# Side-chain replacements in a minibinder against archaeal ribosomal protein L14e

The target is the archaeal 50S ribosomal protein L14e, or possibly one domain of it: MPAIEKGRVCVKIAGRESGEKCVILDVIDESFVEVVGTTIKNRRCNINHLEPLDQTVEVSDDIEAVKKELESL

The starting design is a 75-residue minibinder: SLLEEEIDNAIDKFDEALDILLDAGDRDERDYERILNSHVAILIKEFGGKSKKLVDEAVKEMYRIFGTYINFINQ

Co-folded model of the target and the binder:
Amino acid sequence: MPAIEKGRVCVKIAGRESGEKCVILDVIDESFVEVVGTTIKNRRCNINHLEPLDQTVEVSDDIEAVKKELESL
Amino acid sequence: SLLEEEIDNAIDKFDEALDILLDAGDRDERDYERILNSHVAILIKEFGGKSKKLVDEAVKEMYRIFGTYINFINQ
């Protein structure tokens, strides 16, 4: 199972954005991460609500660049 | 439009309520269904007279979201 870490590409498992990709920006604690995606409104997310993929992207302060790289996958 | 934004926010509040149950480890479909029924009723009460079309679409979206949680907890 891929690691839960900064730059990890994930998929939301349930909810309004179910099936959408996001990128972990920061690991907050053992239960929560901060994420971003082009359509994902919520930045804090429970790790158990994510499925990590084998892909990673580089995370920078330029959030739009992160979203753009995510969309290219 | 302001109406569309208000309805969109209502759907997000519904999603957040179900997410709280999921985060707590709740696997009882009845708890999720209770939240669904409550939020659908509120949506119809608050917006039903303003736009039947937008409310009908929002109710369909709430049921779709509900289904994603039910599918997850039954795996």
């Amino acid at each position: 199972m891929p690691a839960i870490e900064k730059g990890r590409v994930c998929v939301k498992i349930a909810g309004r954005e179910s099936g959408e990709k996001c990128v972990i920006l920061d690991v907050i604690d053992e239960s929560f991460v901060e994420v971003v995606g082009t359509t994902i409104k919520n930045r804090r997310c429970n790790i158990n609500h994510l499925e990590p993929l084998d892909q990673t992207v580089e995370v920078s302060d330029d959030i739009e660049a992160v979203k753009k790289e995510l969309e290219s996958l | 439009s302001l109406l569309e934004e208000e309805i969109d926010n209502a759907i997000d509040k519904f999603d957040e309520a179900l997410d709280i149950l999921l985060d707590a480890g709740d696997r009882d479909e009845r708890d999720y269904e209770r939240i669904l029924n409550s939020h659908v009723a509120i949506l119809i009460k608050e917006f039903g007279g303003k736009s039947k079309k937008l409310v009908d679409e929002a109710v369909k979206e709430m049921y779709r979201i509900f289904g994603t949680y039910i599918n997850f907890i039954n795996q």

The site on the target comprises a loop bearing Ile13, Ala14, Gly15, Arg16 and Ser18, together with Lys41 in another loop, the strand residues Phe32, Arg44 and Asn46, and the helical residues Asn48 and His49. The binder faces this surface with its first and third helices.

All structures and changes in binding described here are computed from predicted interfaces, and none is measured. Each candidate carries one replacement in the binder and is compared with the working design, the best design up to that point.

## Helix 1 opposite target Arg16 and His49

By the model's reckoning, the Asp15Phe candidate is a far weaker binder than the starting design. Binder Asp15 lies against target Gly15 and Arg16 and accepts a hydrogen bond from the Arg16 backbone, although it also sits near the like charge of target Glu17. With phenylalanine, the binder cannot be placed reliably on the target. Losing the hydrogen-bond acceptor and forcing a ring against the loop probably cost more than relief from the repulsion can repay.

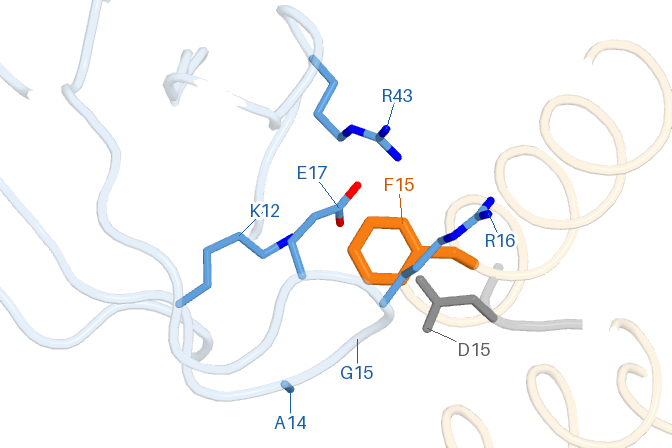
Asp15Phe is shown with the old side chain in gray, the new one in orange and target residues, including Gly15, Arg16 and Glu17, in blue. Dashes in these pictures mark polar contacts in a single prediction; only those that persist from model to model count as bonds in the text.

Set against the working design, the Leu22Ile candidate is predicted to bind more weakly. Leucine and isoleucine both rest against target His49. Elsewhere, binder Phe72 gains contact with target Asn48 and His49, binder Tyr69 loses contact with target Ala14, and binder Asp15 is no longer close to target Glu17. Branching nearer the backbone may shift how the helices sit, but these mixed changes give no clear cause.

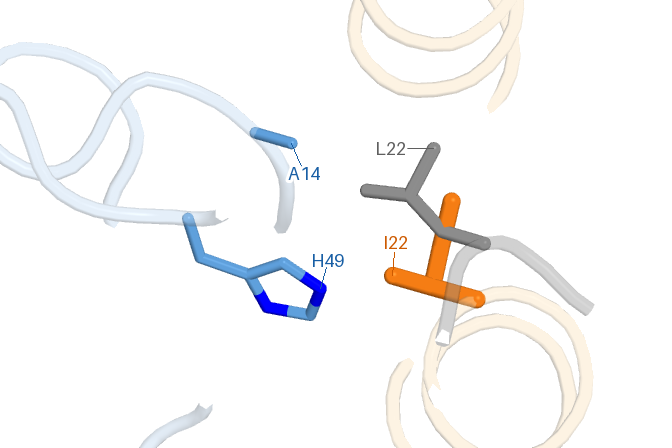
Leu22Ile is shown beside target Ala14 and His49.

Candidate Leu22His behaves in the model as a compromised binder. Histidine keeps the packing that leucine has with target His49 and adds a hydrogen bond to it, so the contacts alone do not explain the loss. One possibility is that the rigid polar ring fits this space poorly enough to outweigh the new bond.

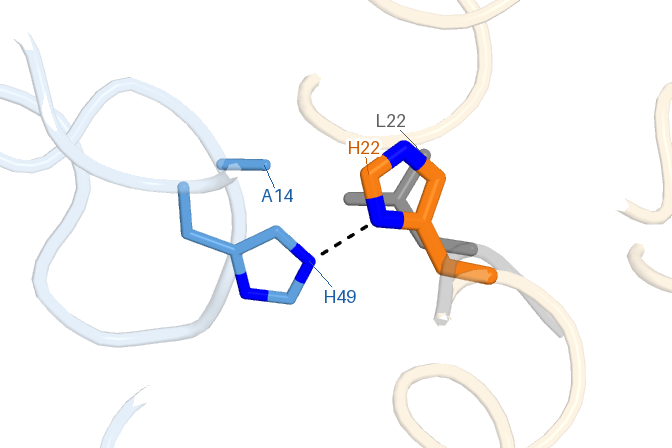
Leu22His is shown with target Ala14 and His49.

It seems that Leu22Asn, when placed in the working design, is favorable to predicted binding. Asparagine exchanges leucine's packing against target His49 for a hydrogen bond. Binder Asp23 also comes to rest on target Phe32, and binder Phe72 reaches target Asn48 and His49. Histidine offers a hydrogen bond too, and the isoleucine candidate shows the same Phe72 contacts, so neither feature appears sufficient. The advantage may lie in a compact polar group that bonds to His49 while letting the neighboring residue approach the target. Asn22 is carried forward.

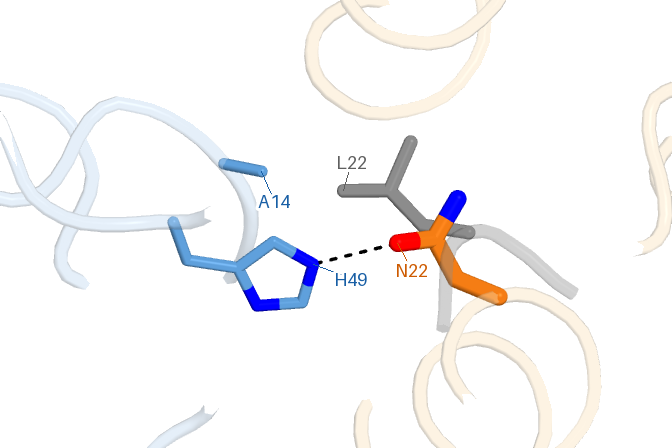
Leu22Asn is shown next to target Ala14 and His49.

With Asp8Asn introduced, the computed affinity of the binder for the target holds about steady. Binder Asp8 engages target Arg16 through a salt bridge and a backbone hydrogen bond. Asparagine, similar in size but neutral, keeps the backbone bond and turns the salt bridge into a hydrogen bond. Binder Glu61 meanwhile forms its own salt bridge with Arg16, and binder Asp15 is no longer close to target Glu17, either of which may offset the lost charge. The working design keeps Asp8.

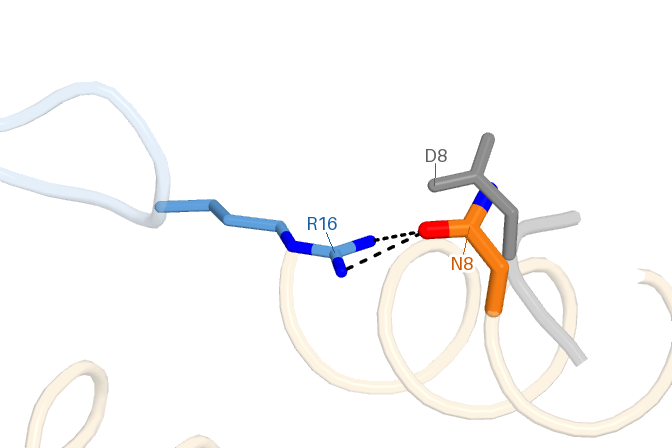
Asp8Asn is shown with target Arg16.

## The surface around target Ile13 and Phe32

The model rates the Phe72Ala candidate a weaker binder than the working design. From helix 3, binder Phe72 spreads across target Ile13, Ala14, Asn48 and His49, whereas alanine only grazes Ala14. A methyl group is probably too small to cover the nonpolar surface at the start of the target loop.

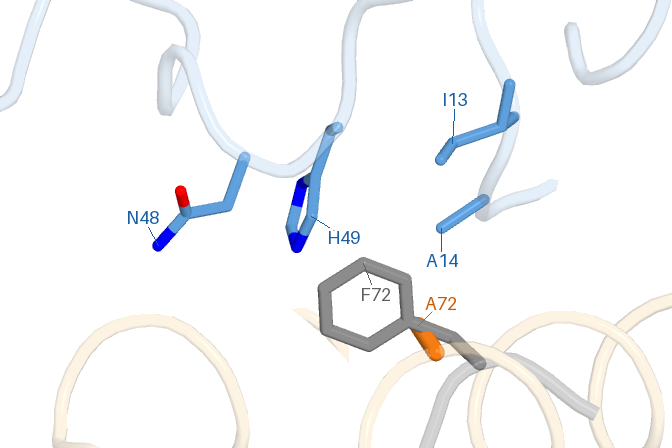
Phe72Ala is shown among target Ile13, Ala14, Asn48 and His49.

Compared with the working design, the Asp23Glu candidate is expected to bind less tightly. Binder Asp23, on helix 1, leans on target Phe32 and hydrogen-bonds to target Asn46. Glutamate retains the Phe32 contact but loses the bond. Since the charge is unchanged, the likely cause is the extra methylene, which would carry the carboxylate out of position.

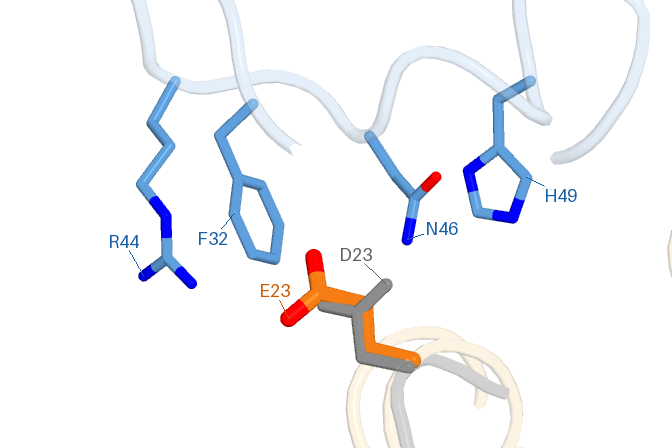
Asp23Glu is shown with target Phe32, Arg44, Asn46 and His49.

## The target loop from Ile13 to Arg16

Candidate Ile11Asp behaves as a severely compromised binder in the prediction. Binder Ile11, on helix 1, lies against target Arg16, and the aspartate version yields no dependable bound arrangement. An acid near arginine might look attractive, but arginine also has a hydrocarbon stem that suits a nonpolar neighbor. The replacement probably removes that support while crowding more negative charge among binder Asp8, Asp12 and Asp15.

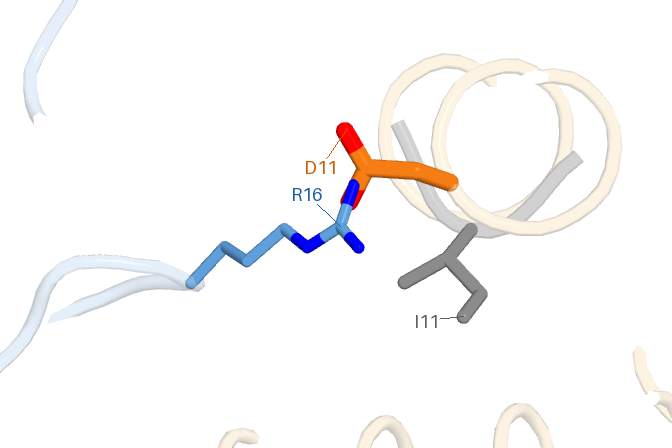
Ile11Asp is laid onto the earlier design's pose beside target Arg16.

Placed in the working design, Asp8Tyr appears strongly unfavorable to modelled binding. Aspartate supplies a salt bridge and a backbone hydrogen bond to target Arg16, while with tyrosine the position of the binder becomes uncertain. Because neutral asparagine is tolerated here, the bulk of the aromatic ring is a more plausible cause than loss of charge alone.

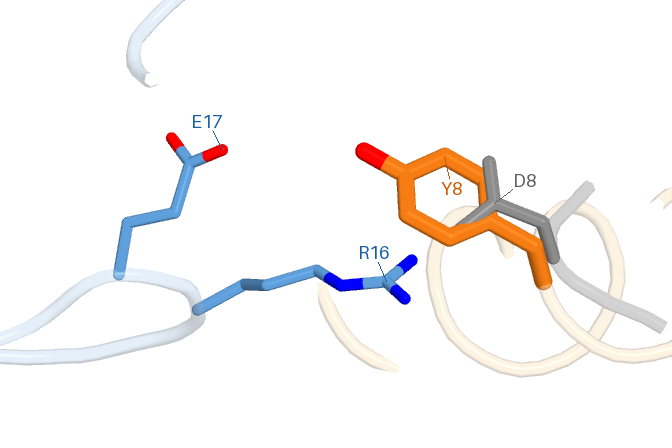
Asp8Tyr is shown near target Arg16 and Glu17.

With Phe72Ile introduced, the predicted affinity rises sharply. Isoleucine keeps helix 3 in contact with target Ile13 and Ala14 but gives up the ring's contacts with target Asn48 and His49, so touching more residues is not in itself an advantage. Taken with the alanine result, this suggests that the position needs enough nonpolar bulk to cover Ile13 and Ala14, and that a compact branched chain fits them better than a broad ring. Ile72 joins Asn22 in the working design.

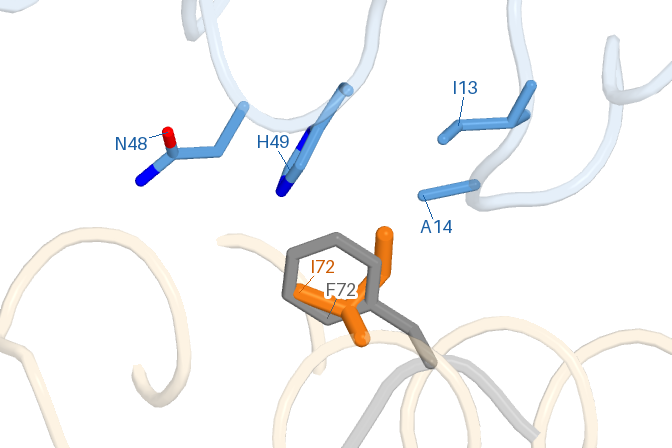
Phe72Ile is shown among target Ile13, Ala14, Asn48 and His49.

By the model's estimate, the Asp8Glu candidate is a weaker binder than this new working design. Binder Asp8 now forms salt bridges with both Arg16 and Lys41 of the target. Glutamate preserves the salt bridge and backbone hydrogen bond with Arg16 but loses Lys41. Together with the asparagine and tyrosine results, this points to a preference for a short polar side chain at position 8.

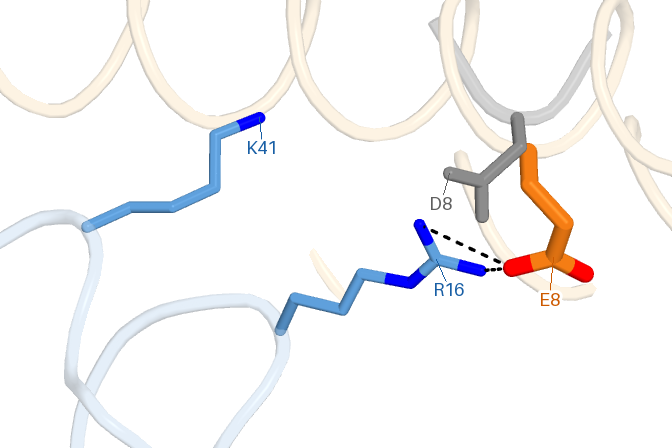
Asp8Glu is shown with target Arg16 and Lys41.

Against the working design, the Thr68Asn candidate is predicted to bind far more weakly. Binder Thr68, on helix 3, sits against target Ala14 and hydrogen-bonds to the backbone of target Gly15. Asparagine does the same, which leaves the large loss unexplained by the contacts. Threonine's branched shape and short hydroxyl reach may simply match the loop more closely.

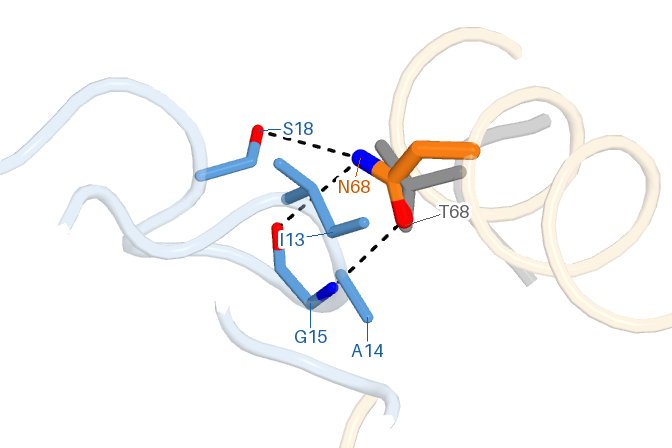
Thr68Asn is shown alongside target Ile13, Ala14, Gly15 and Ser18.

## Helix 1 opposite target Asn46 and His49

Candidate Asp23Glu, now made in the design that carries Ile72, behaves in the model as a greatly compromised binder. Glutamate again keeps aspartate's contact with target Phe32 and loses its hydrogen bond to target Asn46, but this time it gains a salt bridge with target Arg44. The missing bond is common to both versions, which suggests that a well-placed bond to Asn46 is worth more here than the added charge pair.

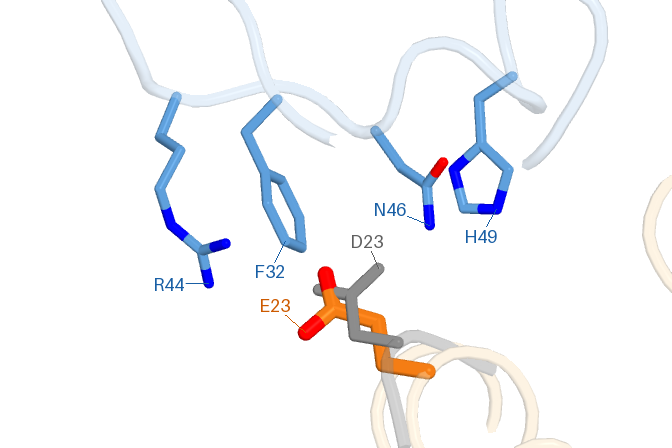
Asp23Glu is shown beside target Phe32, Arg44, Asn46 and His49.

It seems that Asp19Pro, when placed in the working design, is highly unfavorable to computed binding. Both residues merely brush target His49, and binder Tyr69 gains contact with that histidine, so lost contacts do not account for the result. The cause more likely lies within helix 1, since proline lacks the backbone amide hydrogen that a helix uses for bonding. A kink here could displace binder Asp15, Asn22 and Asp23.

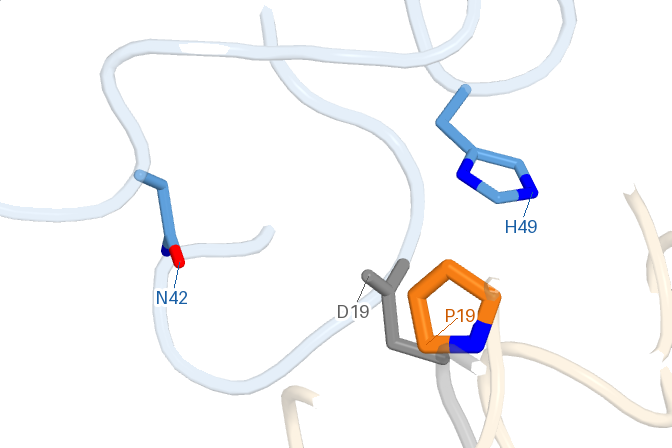
Asp19Pro is shown with target Asn42 and His49.

## The basic patch at target Arg16 and Lys41

With Asp12Arg introduced, the expected affinity falls steeply. Binder Asp12, on helix 1, forms salt bridges with target Arg16 and Lys41, and the arginine candidate has no well-defined placement on the target. Reversing the charge presumably turns attraction into repulsion, and the longer side chain may add crowding.

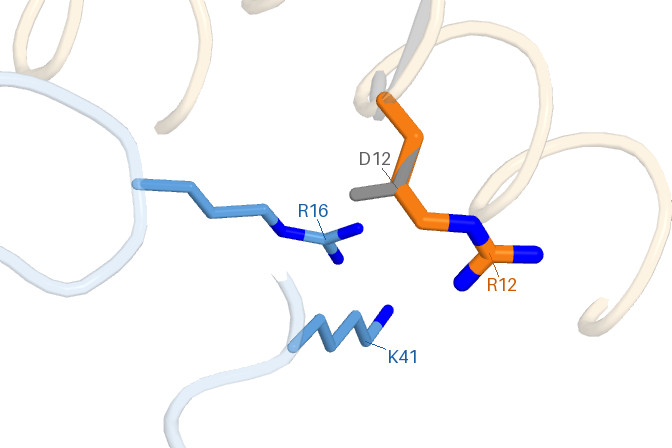
Asp12Arg is laid onto the earlier design's pose with target Arg16 and Lys41.

By the model's reckoning, the Glu61Thr candidate is about as good a binder as the working design. Binder Glu61, on helix 3, makes only glancing contact with target Arg16, and threonine has no persistent contact with the target. The position appears peripheral in this design, perhaps because binder Asp8 and Asp12 already pair with the arginine. Glu61 is retained.

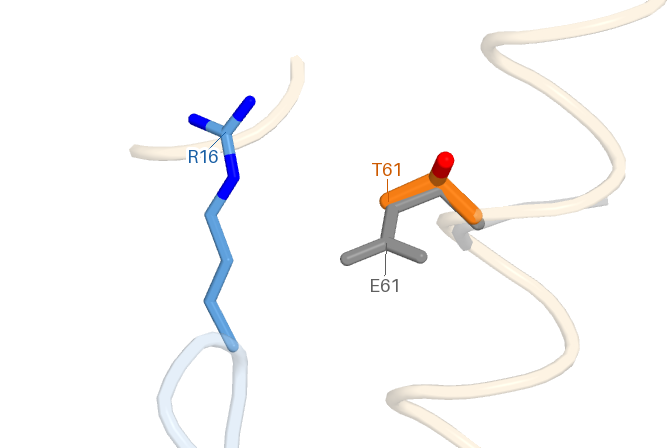
Glu61Thr is shown near target Arg16.

## The interface as a whole

The best design overall is Leu22Asn+Phe72Ile, which has a confidently modelled interface and is predicted to bind far better than the starting design.

Its sequence is: SLLEEEIDNAIDKFDEALDILNDAGDRDERDYERILNSHVAILIKEFGGKSKKLVDEAVKEMYRIFGTYINIINQ

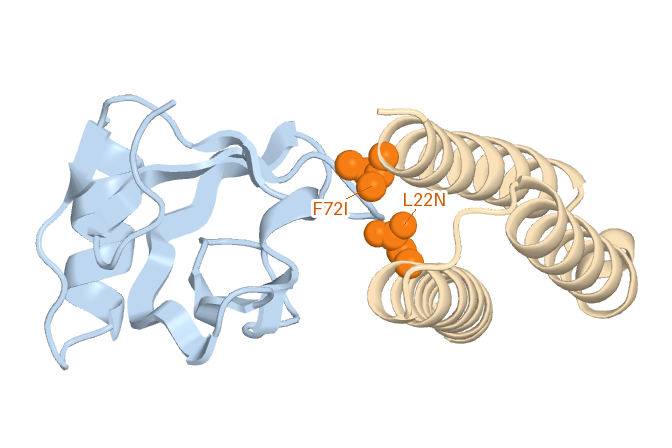
The whole final complex is shown with the target in pale blue, the binder in pale orange and the side chains of Leu22Asn+Phe72Ile as orange spheres.

The predictions favor a binder that surrounds target Arg16 with both polar and nonpolar partners. On helix 1, this means aspartate at position 12 to pair with target Arg16 and Lys41, aspartate at 15 to bond to the loop backbone, and a nonpolar residue such as isoleucine at 11. Position 8 does best with a short polar side chain, either aspartate or asparagine. Farther along, the preference is again for short polar groups, with binder Asn22 bonding to target His49 and binder Asp23 meeting target Phe32 and Asn46.

On helix 3, the predictions favor threonine at 68 against target Ala14 and Gly15, and isoleucine at 72, over either alanine or phenylalanine, against target Ile13 and Ala14. Binder Arg64, Ile65 and Tyr69 also line the loop, although their preferences are untested, while position 61 tolerates the loss of its charge.

The changes to avoid in the binder are aromatic bulk at 8 or 15, an acid at 11, a positive charge at 12, proline at 19, isoleucine or histidine at 22, and asparagine at 68. Lengthening aspartate to glutamate at 8 or 23 is also disfavored, which suggests that this target is sensitive to the reach and shape of a side chain even when its charge stays the same.